Scientist: The target is a DUF2267 domain-containing protein from Actinomycetes.

Target sequence: MTPTGYPAFDSTLKKTNGILKQIERSYSWPKERRNQSYAALRVVLHTLRDRLTVEEAAQLSAQLPLLVRGIYFEGWDPSKVPIKMHRDDFLRRIRDDFPFELPDGIERLVGTTLEALRRHVTVGEWNDVRASLPKDLVAILP

Starting minibinder: GDEEDEEDDDLDLDLEIIPIIMEMIKALEKALNAGDRKKVDEIMKEKKKILVEKFGLDEESVDEFLEELKEILEGPRNQ

Backbone model:
Amino acid sequence: MTPTGYPAFDSTLKKTNGILKQIERSYSWPKERRNQSYAALRVVLHTLRDRLTVEEAAQLSAQLPLLVRGIYFEGWDPSKVPIKMHRDDFLRRIRDDFPFELPDGIERLVGTTLEALRRHVTVGEWNDVRASLPKDLVAILP
Amino acid sequence: GDEEDEEDDDLDLDLEIIPIIMEMIKALEKALNAGDRKKVDEIMKEKKKILVEKFGLDEESVDEFLEELKEILEGPRNQ
Repeated sequence: MTPTGYPAFDSTLKKTNGILKQIERSYSWPKERRNQSYAALRVVLHTLRDRLTVEEAAQLSAQLPLLVRGIYFEGWDPSKVPIKMHRDDFLRRIRDDFPFELPDGIERLVGTTLEALRRHVTVGEWNDVRASLPKDLVAILP
Repeated sequence: GDEEDEEDDDLDLDLEIIPIIMEMIKALEKALNAGDRKKVDEIMKEKKKILVEKFGLDEESVDEFLEELKEILEGPRNQ
């Protein structure tokens, strides 16, 4: 495939597909269930974004691939963040917003999705995110 | 600064292209939710034209990018 001439465009398809494929492989979902891996990515991004302060959310976004960043910011209301969430609140919000059945529960999906995202974020920034969260919630971040 | 111009060019493209992509995602989701296929096609054509003509991006690669983006967004809408 010929590059587009914009490096972020050229890499964002590969990086976004990589994240989606990592989730799909963990669940043995065929490619036809891309809507399920997309939904997982979207709800996890939105819930994490909303737990962070405006500054923290902006700093994390700078490290996300272009398409992932677009998804991350969709629907963001900075006047209402941070939304207080401990572990159970965080997982419940994701479960409520994830429209597909999960026999194993939501925690595995959240962990898989966060692990895929972490690969695109510097150790320093990821540690800053972890330091901003309550202990029980940080335990589910890889 | 010649080498810093290359980094500034990347930053300038990010600043100009990212809002266009965010705007496109918002518009496509709205049109998909409404079932307005004509509007979806119009948005795809408009954004393709901007990315190819204004930013000089490769047309075939942009087509693939936009089509994949549409499929990703459409997936949550199809049951």

Colleague: Every structure here, and every gain, loss or lack of change, is a computed estimate rather than a measurement.

Scientist: The first candidate is F65->Y, in the binder's third helix. What does the phenylalanine touch?

Colleague: The starting design, our reference, has no reliable placement on the target, so its contacts are unknown. The substitution is expected to reduce affinity. The candidate's placement is also uncertain, leaving the cost of the added hydroxyl unexplained.

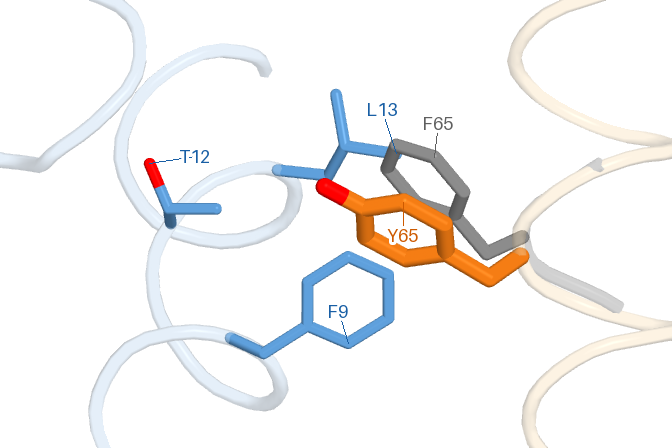
Binder F65->Y near target F9, T12 and L13, with the old binder laid onto the new pose, the old side chain gray, the new one orange and target residues blue. These views use one predicted model apiece and draw its polar contacts as dashes; the text follows the consensus of the predictions, so the two can differ.

Scientist: What about reversing a charge in that helix, with E68->K?

Colleague: E68 has no identifiable partners either. The substitution is predicted to be neutral, and the binder still has no settled position.

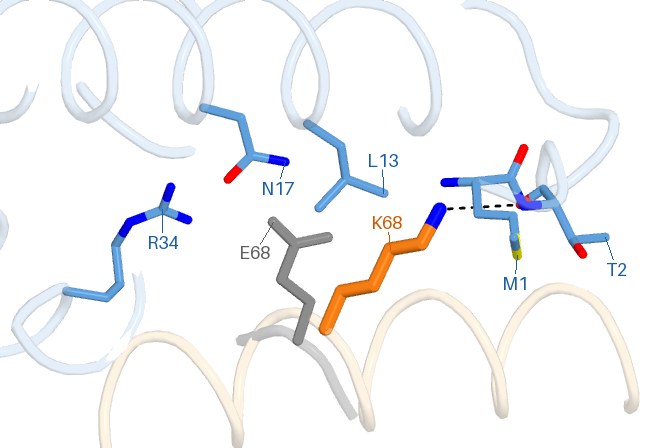
Binder E68->K with target L13, N17 and R34.

Scientist: And L73->F, further along?

Colleague: The leucine's contacts are likewise unknown. Predicted affinity hardly moves, and the aromatic ring brings no convincing binding mode.

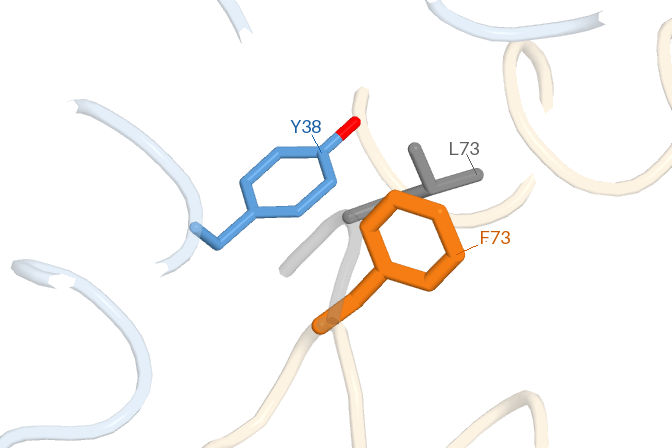
Binder L73->F with target Y38.

Scientist: How does I21->V fare, in the first helix?

Colleague: I21 can't be placed against the target. Removing a methyl group gives no appreciable predicted change, and the docking stays uncertain. Ties between such poorly defined complexes say little about what an interface would tolerate.

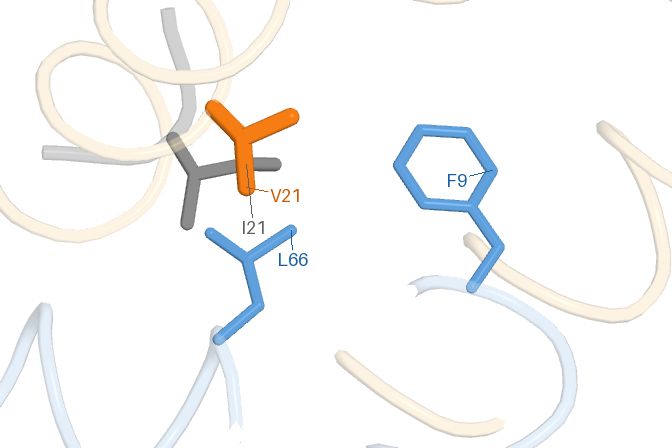
Binder I21->V with target F9 and L66.

Scientist: Next door is M22->A. What happens there?

Colleague: The methionine has no assignable contacts. Its replacement is expected to enhance affinity greatly, and this candidate becomes the reference. The binder now has a defined position, with A22 against target G70 and E74. Glycine has no side chain, so a helix can approach it closely. Alanine probably fits where methionine holds the surfaces apart.

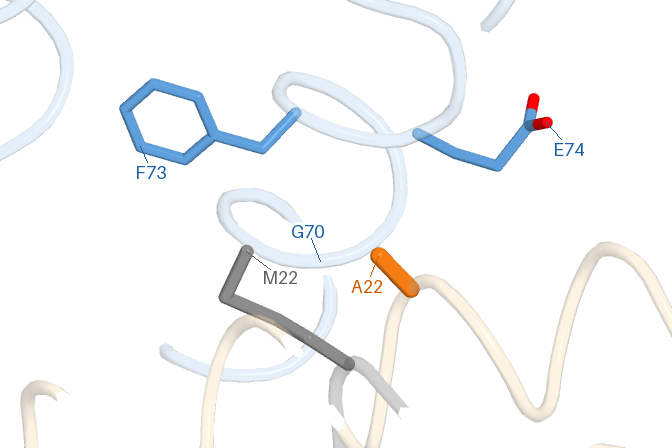
Binder M22->A with target G70, F73 and E74.

Scientist: One turn on, binder I25 rests against target G70 and I71. What does I25->G do?

Colleague: Predicted affinity falls sharply, and the binder loses its defined position. Glycine removes the hydrophobic side chain and makes a helix more flexible, and either could contribute.

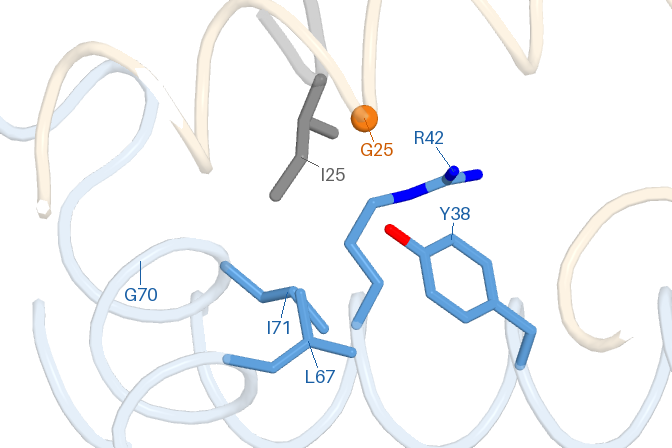
Binder I25->G with target L67, G70 and I71.

Scientist: In the reference, E68 touches target L13 and hydrogen-bonds to target N17. What about E68->R?

Colleague: That is predicted to destabilize the complex severely. Arginine still reaches L13, but the hydrogen bond goes, the binder shifts, and its F65 leaves target T12. A longer, positive side chain apparently can't stand in for the carboxylate. The earlier tie with lysine comes from a design with no defined interface to disrupt.

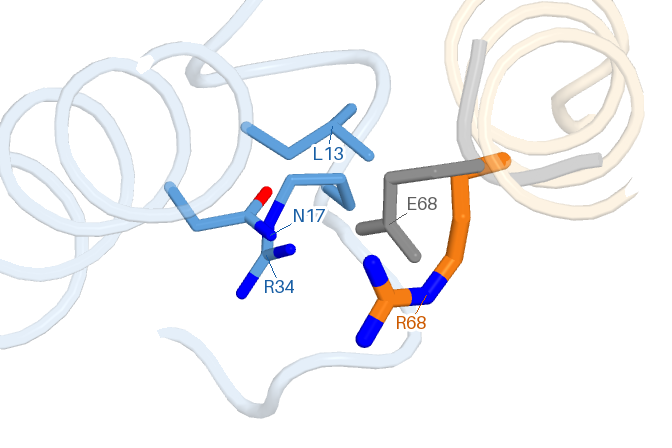
Binder E68->R with target L13, N17 and R34.

Scientist: L57, in a binder loop, lies against target T4, Y6 and F9. How does L57->Q compare?

Colleague: It gives a predicted loss. Of those partners, glutamine keeps only F9, which binder L51 now touches too. A polar amide is probably a poorer match than leucine for this largely aromatic patch.

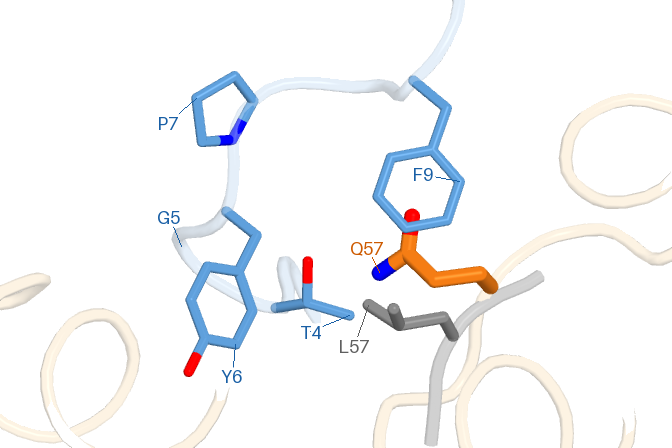
Binder L57->Q with target T4, Y6 and F9.

Scientist: Back to A22, beside target G70 and E74. What comes of A22->N?

Colleague: A large predicted loss. Asparagine keeps E74 but loses G70. Binder D14 gains a salt bridge with target R69, and binder I25 reaches target L67 while binder F65 leaves it. Taken with methionine, this suggests that the site has room only for something small.

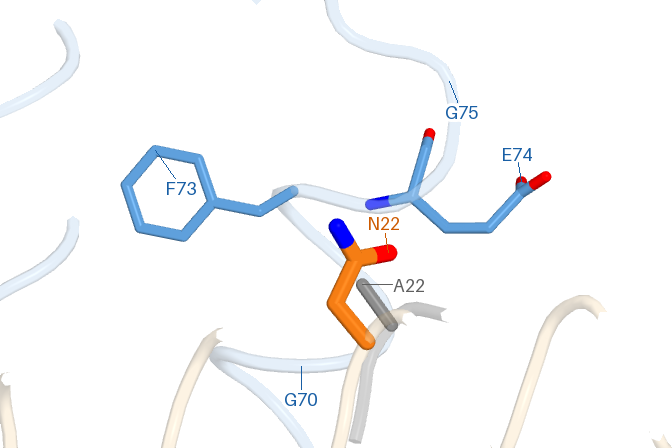
Binder A22->N with target G70, F73 and E74.

Scientist: Binder L73 sits against target Y38. What is the outlook for L73->K?

Colleague: It is predicted to be strongly deleterious. Lysine only grazes target N35 and Y38, and binder E29 loses its hydrogen bond to Y38. The salt bridge from binder D14 to target R69 appears here too, without making up the difference. The tyrosine ring seems to prefer a hydrophobic neighbour.

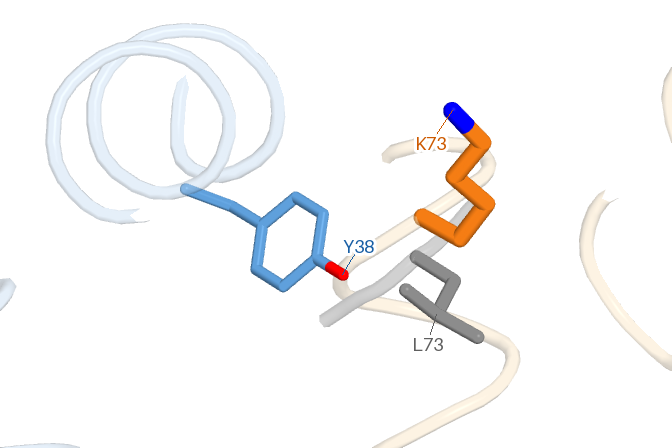
Binder L73->K with target Y38.

Scientist: Binder I72 contacts target L20, R34 and Y38. And I72->V?

Colleague: Predicted affinity drops steeply. Valine retains R34 and Y38 but no longer reaches L20, and binder K26 loses touch with target E74. Isoleucine's extra methyl group probably completes the hydrophobic fit against L20.

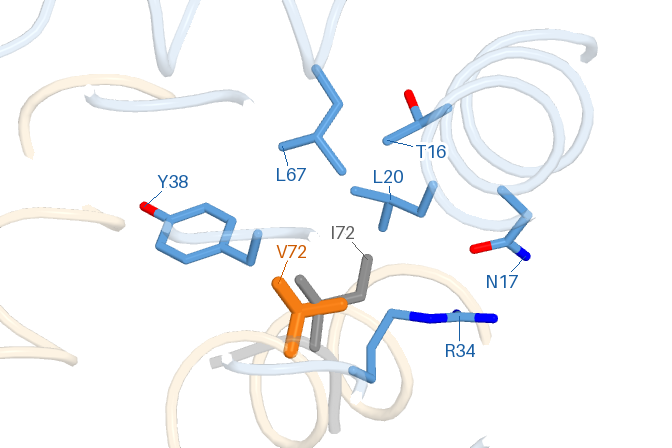
Binder I72->V with target L20, R34 and Y38.

Scientist: E29, in the binder's first helix, lies against target Y38, hydrogen-bonds to it and forms a salt bridge with target R42. What about E29->M?

Colleague: It is predicted to be neutral, so the reference keeps glutamate. Methionine makes neither polar interaction and only brushes Y38. Those bonds may be worth little overall, since charged groups give up favorable contacts with water to form them.

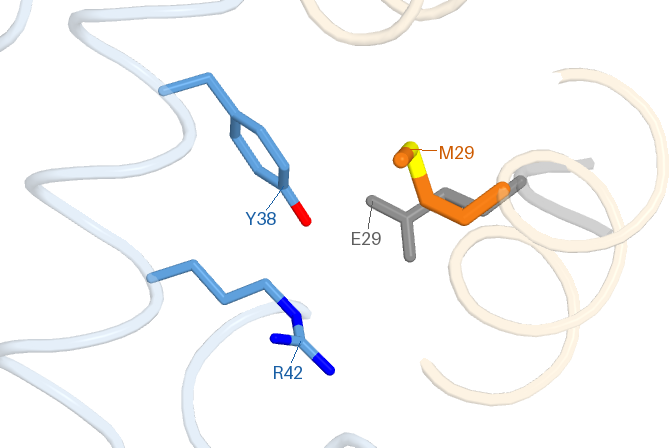
Binder E29->M with target Y38 and R42.

Scientist: Binder K26 leans on target E74. How does K26->I do?

Colleague: It is expected to reduce affinity. Isoleucine still touches E74, so the contacts alone don't explain the result. Lysine's positive charge may suit that acidic neighbour, even without a modelled salt bridge.

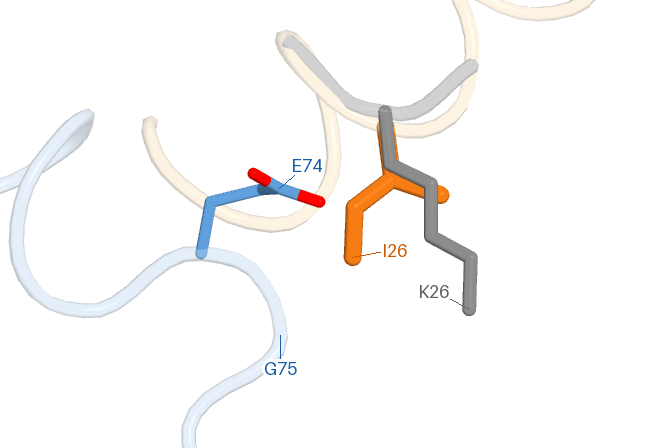
Binder K26->I with target E74 and G75.

Scientist: Returning to E68, with its contact to target L13 and hydrogen bond to N17, what does E68->A give?

Colleague: A predicted loss, though milder than with arginine. Alanine keeps L13 but cannot bond to N17, and binder F65 again leaves target T12. Both replacements lose the hydrogen bond, which suggests it matters, and arginine's bulk or charge may add a further cost.

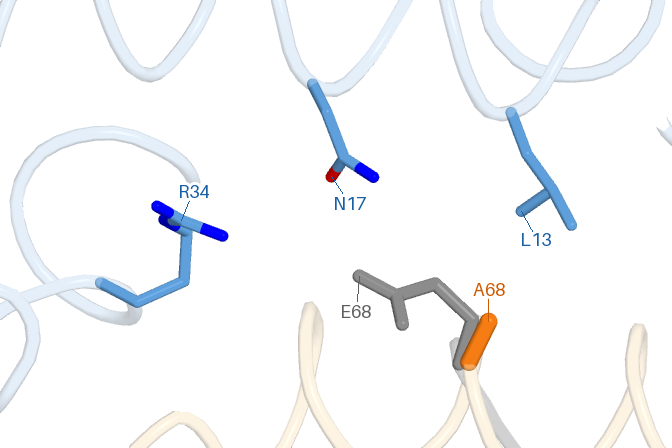
Binder E68->A with target L13, N17 and R34.

Scientist: And I25->V, where the isoleucine meets target G70 and I71?

Colleague: Predicted affinity rises, and this becomes the reference, carrying both A22 and V25. Valine keeps I71 and gives up G70, while binder I21 gains contact with target L67. A slightly smaller side chain may let the helix settle better while preserving the hydrophobic contact that glycine cannot supply.

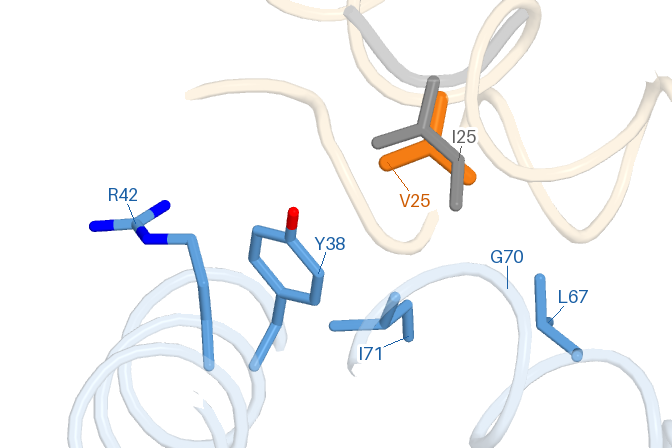
Binder I25->V with target L67, G70 and I71.

Scientist: L73 still rests on target Y38 in this reference. What does L73->K do here?

Colleague: It is predicted to destabilize the complex greatly, and this time the binder can't be placed reliably. The result in both backgrounds supports a preference for a nonpolar side chain beside Y38.

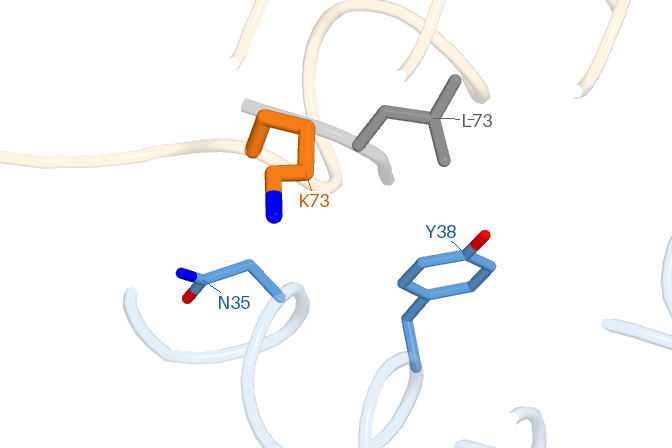
Binder L73->K with target N35 and Y38, the variant laid onto the earlier design's pose.

Scientist: I18, in the binder's first helix, contacts target L66, R69 and F73. What about I18->P?

Colleague: Predicted affinity falls a long way, and no dependable binding mode remains. Proline lacks isoleucine's reach and can't donate a backbone hydrogen bond. Lost packing and a distorted helix are both plausible causes, and this candidate can't separate them.

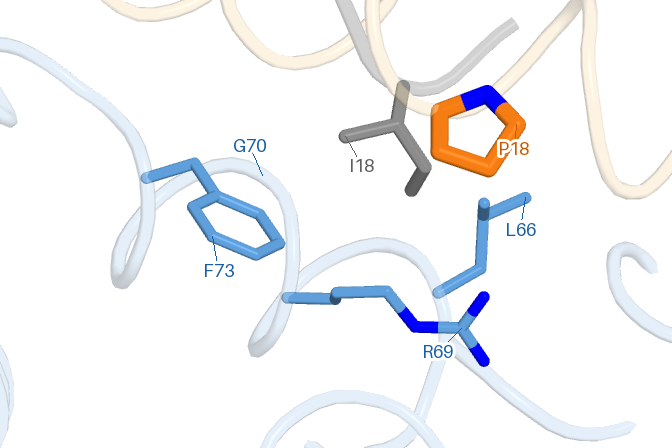
Binder I18->P with target L66, R69 and F73.

Scientist: At L57, the loop residue against target T4, Y6 and F9, what does L57->F do?

Colleague: It is expected to reduce affinity markedly. Phenylalanine keeps only F9, which binder L51 also picks up. Binder I17 loses target Y6, binder F65 loses target T12, and binder S61 loses its hydrogen bond to the backbone of target T2. The ring seems too bulky. Given the glutamine result, the site probably needs leucine's shape as well as its hydrophobicity.

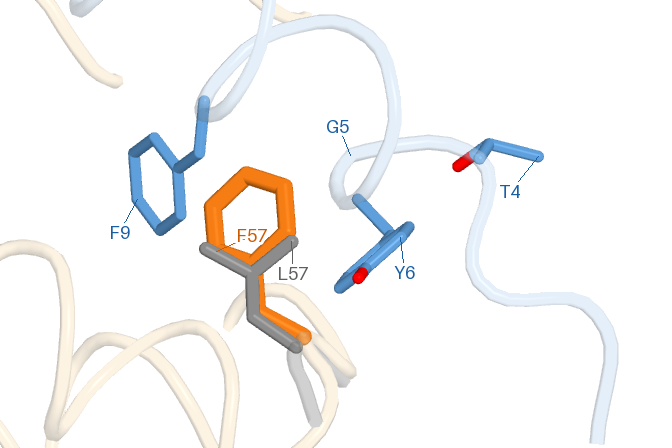
Binder L57->F with target T4, Y6 and F9.

Scientist: Which design comes out best overall?

Colleague: The one carrying M22->A and I25->V. It shows a large predicted gain over the start and has a confidently modelled interface.

Final sequence: GDEEDEEDDDLDLDLEIIPIIAEMVKALEKALNAGDRKKVDEIMKEKKKILVEKFGLDEESVDEFLEELKEILEGPRNQ

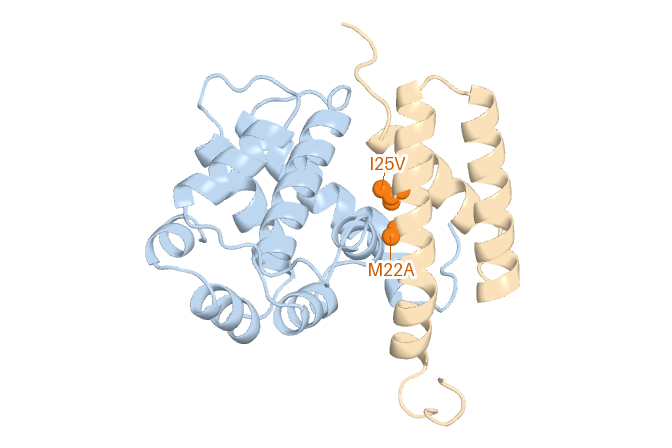
The final complex, with the target pale blue, the binder pale orange and the side chains that differ from the start as orange spheres.

Scientist: So what does this target want from a binder?

Colleague: The predictions favor a first helix that fits closely against the target's surface from L66 to E74. That means a small alanine at binder position 22, facing target G70, and a modest hydrophobic side chain at 25, where valine does best of those tried. Binder I18 and I21 add nonpolar contacts, and lysine is preferred to isoleucine at 26, beside target E74.

On the binder's third helix, they favor isoleucine at 72 to reach target L20, leucine at 73 against target Y38, and glutamate at 68 to bond with target N17. Binder F65 covers target F9, T12, L13 and L67, while leucine suits loop position 57 beside target T4, Y6 and F9. Binder L13, D14 and I17 also meet Y6, though their importance is untested, and the polar bonds of binder E29 appear dispensable.

The predictions argue against larger side chains at 22, glycine at 25, proline at 18, arginine or alanine at 68, a shorter side chain at 72, lysine at 73, and a polar or bulky replacement at 57.